User: What surface of this Hyphomicrobiales protein tyrosine phosphatase does the 63-residue minibinder cover?

Target: MVVPMKSIKRTGIWLGLSVCAGLGAYLGGLQVFGNFHAVVPGQLYRSAQPSAADIQTYAQSYGIRTIVNLRGAAKGADWYEAEVQESKALGIVHIDYPMSASRELTQKRAAELVSILALAAKPILIHCKAGADRSGLASALYVAAVGKRGETASENQISLRYGHISVPLSPTYAMDRTFEALEPWLGFHGS

Starting binder: MIAYYIDEDGFSVITVRDTEENEADAEKIIKKFGMQLASPELEKLFEEKMKEIEGDDGDDDDN

Structure prediction before any mutation:
């Protein structure tokens, strides 16, 4: 009795489709809810690119005093003008700190970012486009250098939980490489 | 108010926008970096420096 090739192929396809559908639903769900998370309650929150309505909601619910925009200034872009306008309307300090999601951040630039996050009025909302990659690295640096919460807690900010895909072939693996390169500077000497 | 920091080596371009209601909130950052208040000359320099780093495609996530 030959096992039908059609049955084996169908089972493998179904399993593959189920995994992809699950991952897509999770990642889509993160984006539908703005990928908003408390990194350190009362101090730092992270998100995808917020709308003006999102900023109003986050300010009302969490008392945001500072927004750090990791996409950088984009004069004339609708999202940027809306964000700046809403921040001004709500009395929120707005900071542009442009980062690449696909290139490593130097130690000098990381030190500047840590200084901004340490000195900014809390609570801080930090964001990029998807809220996964650049926001993950920035949050990890905060947890490590300002929060003093150790290497594991810091690295968890750069993870699939927030939509970051930690695979070396991905361009956004630059975020993982950056944190690894900065570990000695942060005081982490393991492995 | 709007203040700019542009690194002399051109690697960093940072903008801070404060409000009259919460002027003190940005003060420590402005002092730490020695940021300069916006002016027509500084806005032109800022735009030139942003153009130099624009080849950086980090703002358009391709995920």
């Amino acid at each position: 009795m030959v096992v039908p090739m059609k049955s084996i192929k169908r089972t493998g396809i179904w399993l593959g489709l189920s995994v992809c559908a699950g991952l897509g639903a999770y990642l889509g769900g993160l984006q539908v809810f703005g990928n908003f998370h408390a990194v350190v309650p009362g101090q730092l929150y992270r998100s995808a690119q917020p709308s003006a309505a999102d900023i109003q909601t986050y300010a009302q619910s969490y008392g945001i005093r500072t927004i750090v925009n990791l996409r950088g200034a984009a004069k004339g872009a609708d999202w940027y003008e809306a964000e700046v306008q809403e921040s001004k309307a709500l009395g929120i300090v707005h900071i542009d700190y442009p980062m690449s999601a696909s290139r490593e951040l130097t130690q000098k630039r990381a030190a500047e970012l840590v200084s901004i996050l340490a000195l900014a009025a809390k609570p801080i909302l930090i964001h990029c486009k998807a809220g996964a990659d650049r926001s993950g690295l920035a949050s990890a640096l905060y947890v490590a250098a300002v929060g003093k919460r150790g290497e594991t807690a810091s690295e968890n900010q750069i993870s699939l939980r927030y939509g970051h895909i930690s695979v070396p072939l991905s361009p956004t693996y630059a975020m993982d490489r950056t944190f690894e390169a900065l570990e000695p500077w942060l005081g982490f000497h393991g492995s | 108010m709007i203040a700019y920091y542009i690194d002399e080596d051109g690697f960093s371009v940072i903008t801070v926008r404060d409000t009259e209601e919460n002027e003190a909130d940005a003060e420590k950052i402005i002092k730490k970096f020695g940021m300069q208040l916006a002016s027509p000359e500084l806005e032109k320099l800022f735009e030139e420096k942003m153009k130099e780093i624009e080849g950086d495609d980090g703002d358009d996530d391709d995920n």

Expert: It covers an exposed strand, around the target's His94 to Asp96, and a neighboring helix carrying Ile116 and Leu119. The binder's acidic tail reaches loops near target Arg134. The structures, and each verdict on whether binding grows, fades or holds, are computed rather than measured. Every mutant is compared with the parent sequence, the best design so far.

User: Binder Arg17 lies against target Val84 and pairs backbones with His94. What does arginine 17 to proline do?

Expert: It ranks far lower. The binder shifts, and Pro17 meets target Lys88 and Gly91 through Val93. Proline lacks a backbone amide hydrogen, which probably disrupts the strand pairing.

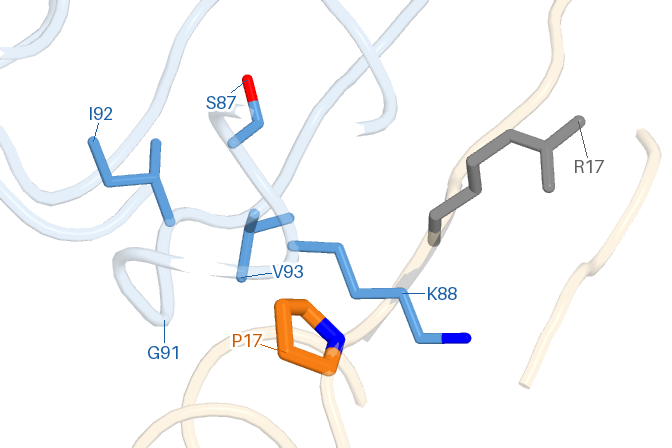
Arginine 17 to proline near target Lys88 and Val93, with the old binder overlaid on the new pose: old side chain gray, new orange, target blue. Only one of the repeated predictions is pictured each time, with dashes for its possible hydrogen bonds; the description keeps to bonds found in a majority of the models.

User: And phenylalanine 11 to valine, in a binder loop that grazes target Arg109?

Expert: The ranking holds steady. Valine rests against Arg109 with no predicted benefit, so the parent sequence stays.

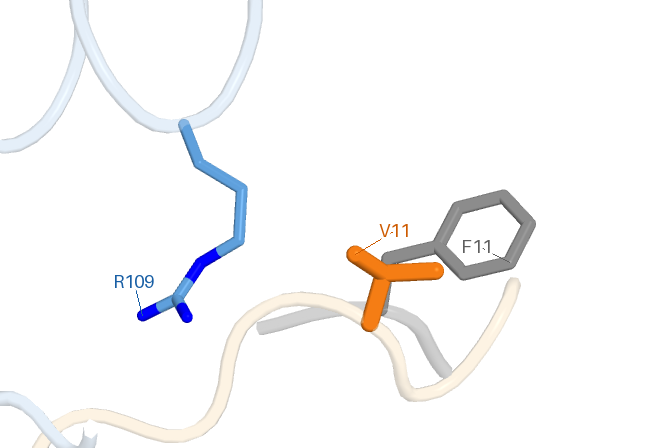
Phenylalanine 11 to valine beside target Arg109.

User: In the binder's first helix, Asp25 forms a salt bridge with target Arg65 and touches Ala121. What about aspartate 25 to methionine?

Expert: This mutant comes out far behind in the prediction. Methionine reaches target Leu119 and Ala120, but that nonpolar contact apparently cannot replace the charge pair.

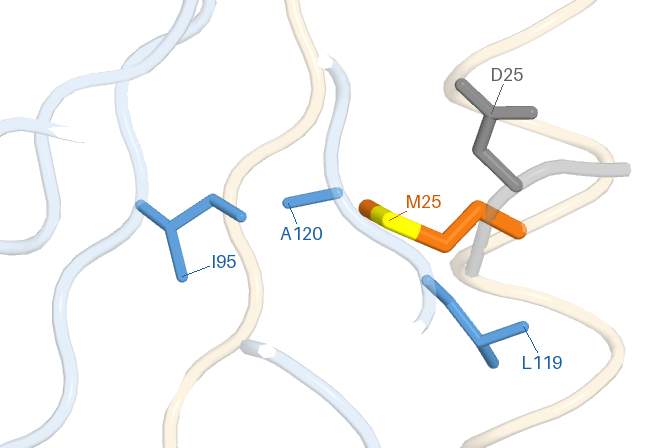
Aspartate 25 to methionine near target Ile95, Leu119 and Ala120.

User: Binder loop residue Asp7 pairs with target Lys108 but sits near the negative Glu112. How does aspartate 7 to glutamine fare?

Expert: It ranks about level and is not kept. Glutamine hydrogen-bonds to target Tyr97, Arg109 and Glu112. Those bonds and the relief of repulsion may simply offset the lost salt bridge.

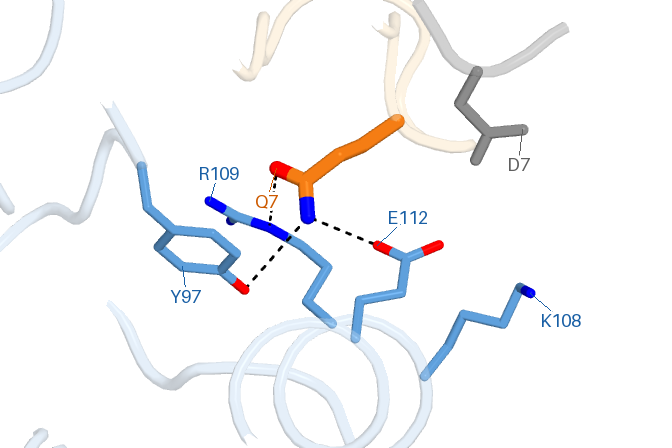
Aspartate 7 to glutamine among target Tyr97, Lys108, Arg109 and Glu112.

User: Phe33, on the binder's first helix, leans on target Glu112, Ser115 and Ile116. What follows from phenylalanine 33 to tyrosine?

Expert: The substitution is expected to hurt. Tyrosine stays against Glu112 and hydrogen-bonds to its backbone, but leaves Ser115 and Ile116. Accommodating the hydroxyl may pull the ring off its nonpolar seat.

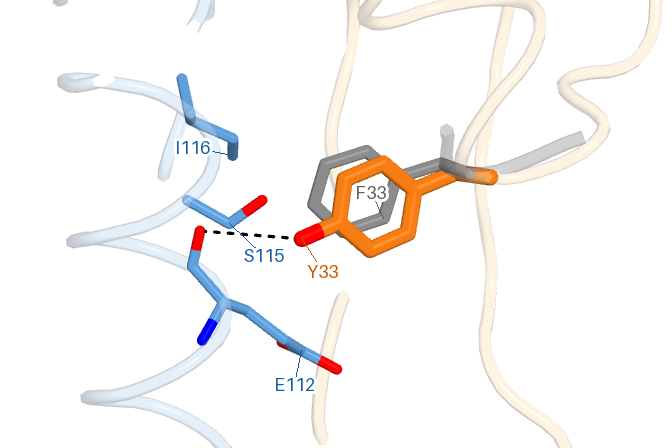
Phenylalanine 33 to tyrosine by target Glu112, Ser115 and Ile116.

User: What of threonine 19 to isoleucine, where a binder loop rests on target Lys88 and Gly91?

Expert: That ranks much lower. Isoleucine finds no lasting contact with the target, suggesting that a larger, wholly nonpolar side chain fits this loop poorly.

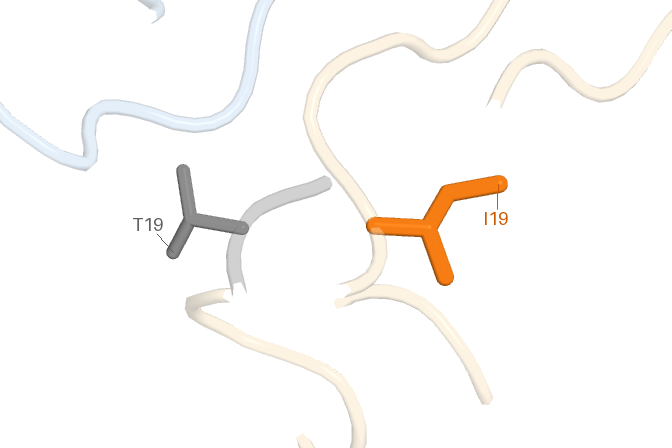
Threonine 19 to isoleucine, with no target residue near enough to draw.

User: The binder's terminal Asn63 has no stable partner. Does asparagine 63 to tyrosine matter?

Expert: The prediction hardly moves. The ring lies on target Pro171, but a contact from a presumably mobile chain end may be worth little.

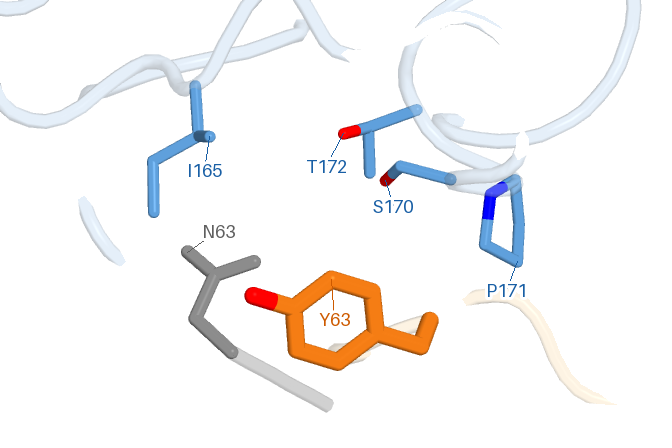
Asparagine 63 to tyrosine near target Ile165, Pro171 and Thr172.

User: Back at binder Asp7, beside target Lys108 and Glu112, what about aspartate 7 to glycine?

Expert: It comes out even, although glycine holds on to nothing on the target. Together with the glutamine result, this suggests that Asp7 contributes little overall.

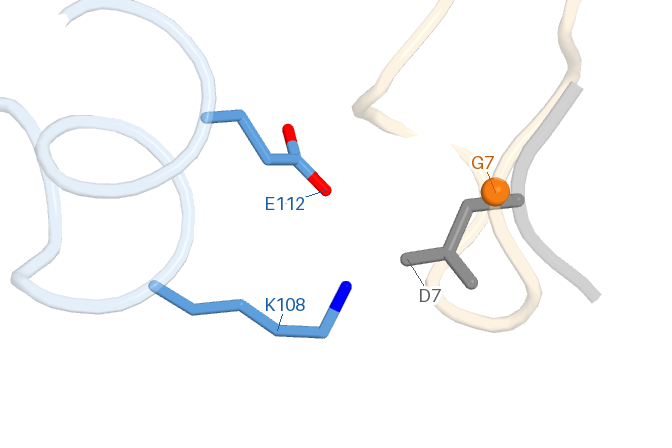
Aspartate 7 to glycine near target Lys108 and Glu112.

User: And threonine 19 to serine, at the binder position touching target Lys88 and Gly91?

Expert: This is expected to be neutral, so the starting binder remains the parent sequence. Serine keeps only the Gly91 contact. Set against isoleucine, it implies that small size or a hydroxyl matters more than touching Lys88.

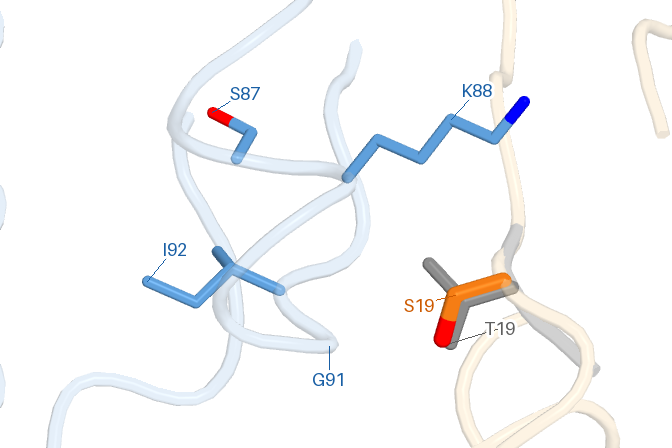
Threonine 19 to serine beside target Lys88 and Gly91.

User: Met50, in the binder's second helix, just brushes target Ala73. How does methionine 50 to glutamine do?

Expert: It comes out ahead in the prediction and becomes the parent sequence. Glutamine nestles against target Gly72 and Pro98 and hydrogen-bonds to the Ala73 backbone. Its amide probably suits this exposed loop backbone better than methionine's thioether does.

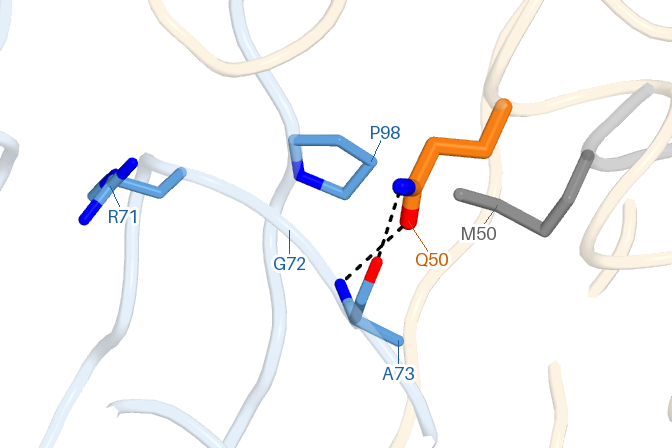
Methionine 50 to glutamine among target Gly72, Ala73 and Pro98.

User: In this parent sequence, binder Asn63 skims target Cys128 through Ala130, Asp133 and Arg134. What about asparagine 63 to aspartate?

Expert: The rank is essentially unchanged, and Asn63 stays. The new carboxylate lies near target Asp133, a repulsion that a flexible terminus can perhaps tolerate.

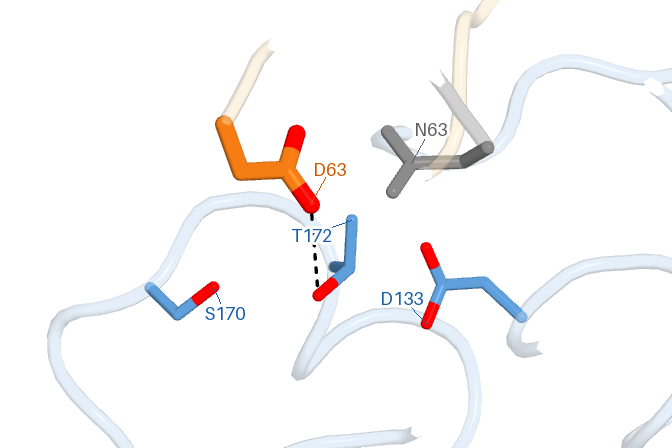
Asparagine 63 to aspartate near target Asp133, Ser170 and Thr172.

User: Binder Asp56 now has no steady partner on the target. What does aspartate 56 to asparagine change?

Expert: Very little in the prediction. Asparagine only grazes target Arg103, so this particular tail charge seems dispensable.

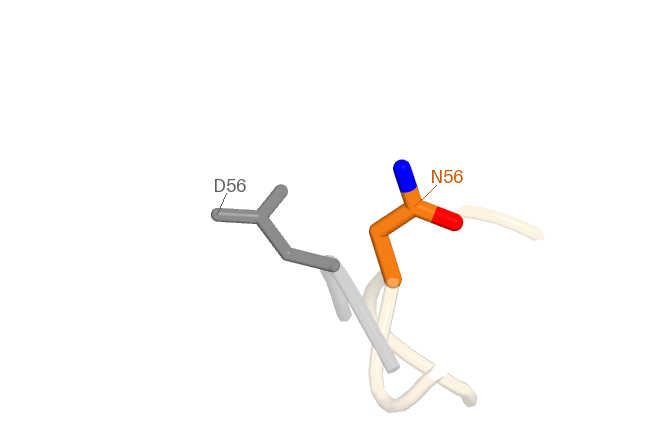
Aspartate 56 to asparagine, with no target residue within drawing range.

User: Ile14, on the binder's pairing strand, sits against target Ile116. How about isoleucine 14 to arginine?

Expert: The mutant ranks lower. Arginine gives up Ile116 and scarcely reaches target Asp96, while binder Phe11 and Ser12 lose contacts with the target helix. A long, charged side chain likely suits this hydrophobic spot poorly.

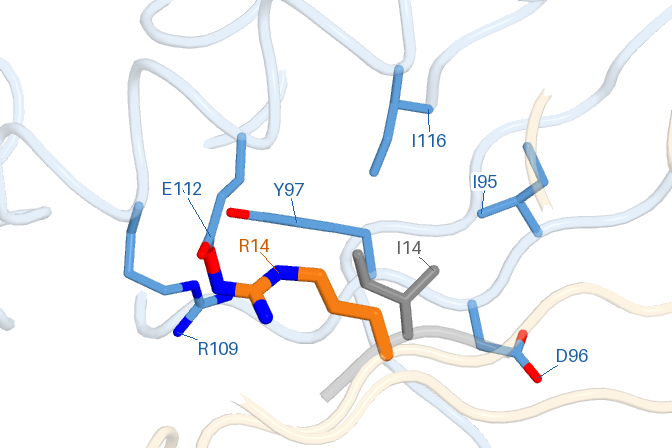
Isoleucine 14 to arginine near target Asp96, Arg109, Glu112 and Ile116.

User: In the binder's tail, Asp62 lightly touches target Lys129, Ala130 and Asp133. What happens with aspartate 62 to tyrosine?

Expert: It roughly ties with the parent sequence and is not carried forward. Tyrosine settles on target Ser102, Pro171 and Thr172. The contacts do not explain why no gain follows.

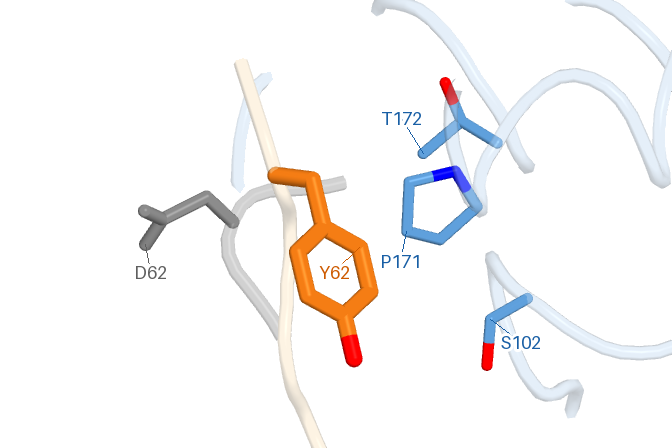
Aspartate 62 to tyrosine by target Ser102, Pro171 and Thr172.

User: Glu54, on the binder's second helix, makes glancing contact with target Arg71, Pro98, Ser100 and Arg103. And glutamate 54 to leucine?

Expert: This substitution is expected to help, and it joins Gln50 in the parent sequence. Leucine fits against target Pro98 and Met99, while the backbone of binder Gly58 gains hydrogen bonds to target Ala101 and Arg134. Covering the nonpolar patch probably helps directly and may also steady the tail.

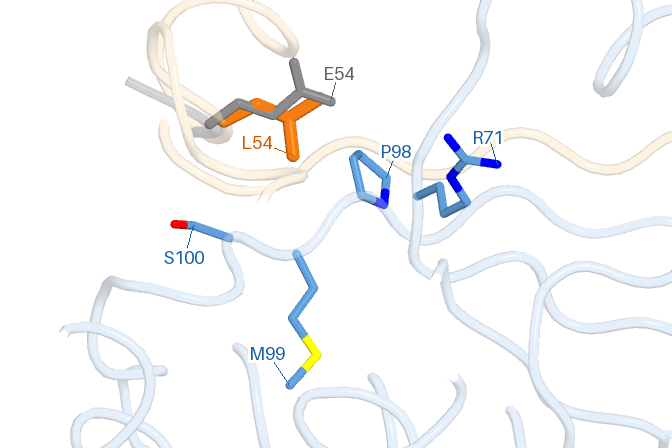
Glutamate 54 to leucine beside target Pro98 and Met99.

User: Binder Arg17 now hydrogen-bonds to target Tyr80, lies on Val84 and His94, and still pairs with the His94 backbone. What about arginine 17 to phenylalanine?

Expert: It falls behind in the prediction. The backbone pairing survives, but the side-chain contacts go. Arginine's side chain therefore seems to count in its own right, and proline's larger drop may reflect losing the backbone bond too.

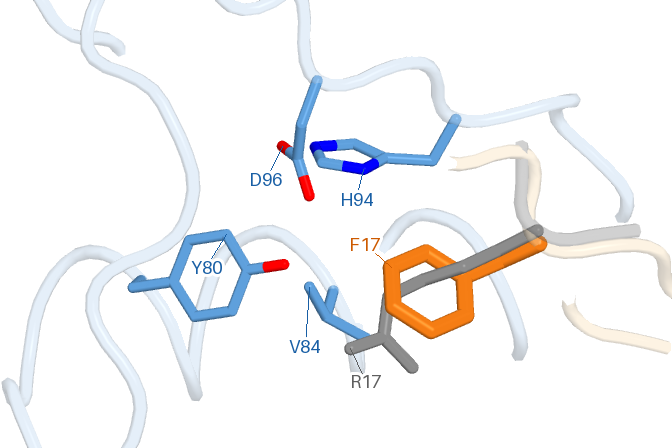
Arginine 17 to phenylalanine near target Tyr80, Val84 and His94.

User: Which design ranks highest overall?

Expert: The one combining methionine 50 to glutamine with glutamate 54 to leucine. It ranks far above the starting binder, and its interface is predicted with confidence.

Final binder: MIAYYIDEDGFSVITVRDTEENEADAEKIIKKFGMQLASPELEKLFEEKQKEILGDDGDDDDN

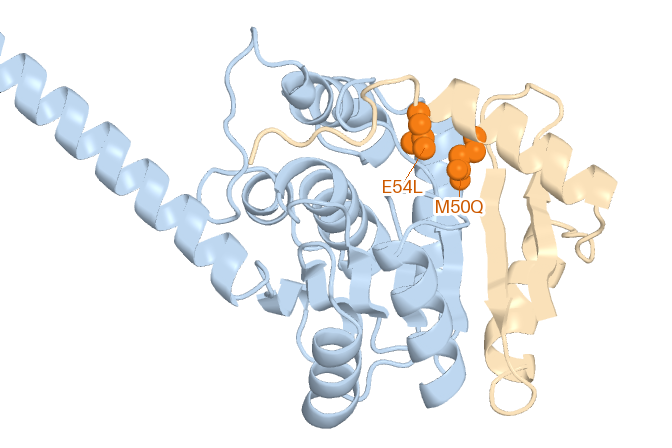
The final complex, with the target pale blue, the binder pale orange, and binder Gln50 and Leu54 as orange spheres.

User: So what does this target want from a binder?

Expert: The predictions favor a strand whose backbone pairs with target Asp96 and His94 through binder Thr15 and Arg17, with arginine's side chain retained. Beside it, they favor nonpolar Ile14 and Phe33 against target Ile116, an acidic residue at binder position 25 facing target Arg65, and a small, hydroxyl-bearing residue at binder position 19. On the binder's second helix, they prefer an amide at 50 for the backbone of target Ala73 and an aliphatic side chain at 54 for target Pro98 and Met99.

They argue against giving the binder proline or phenylalanine at 17, arginine at 14, isoleucine at 19, methionine at 25 or a ring hydroxyl at 33. The substitutions at loop positions 7 and 11 and tail positions 56, 62 and 63 leave predicted binding about the same, even when they add contacts.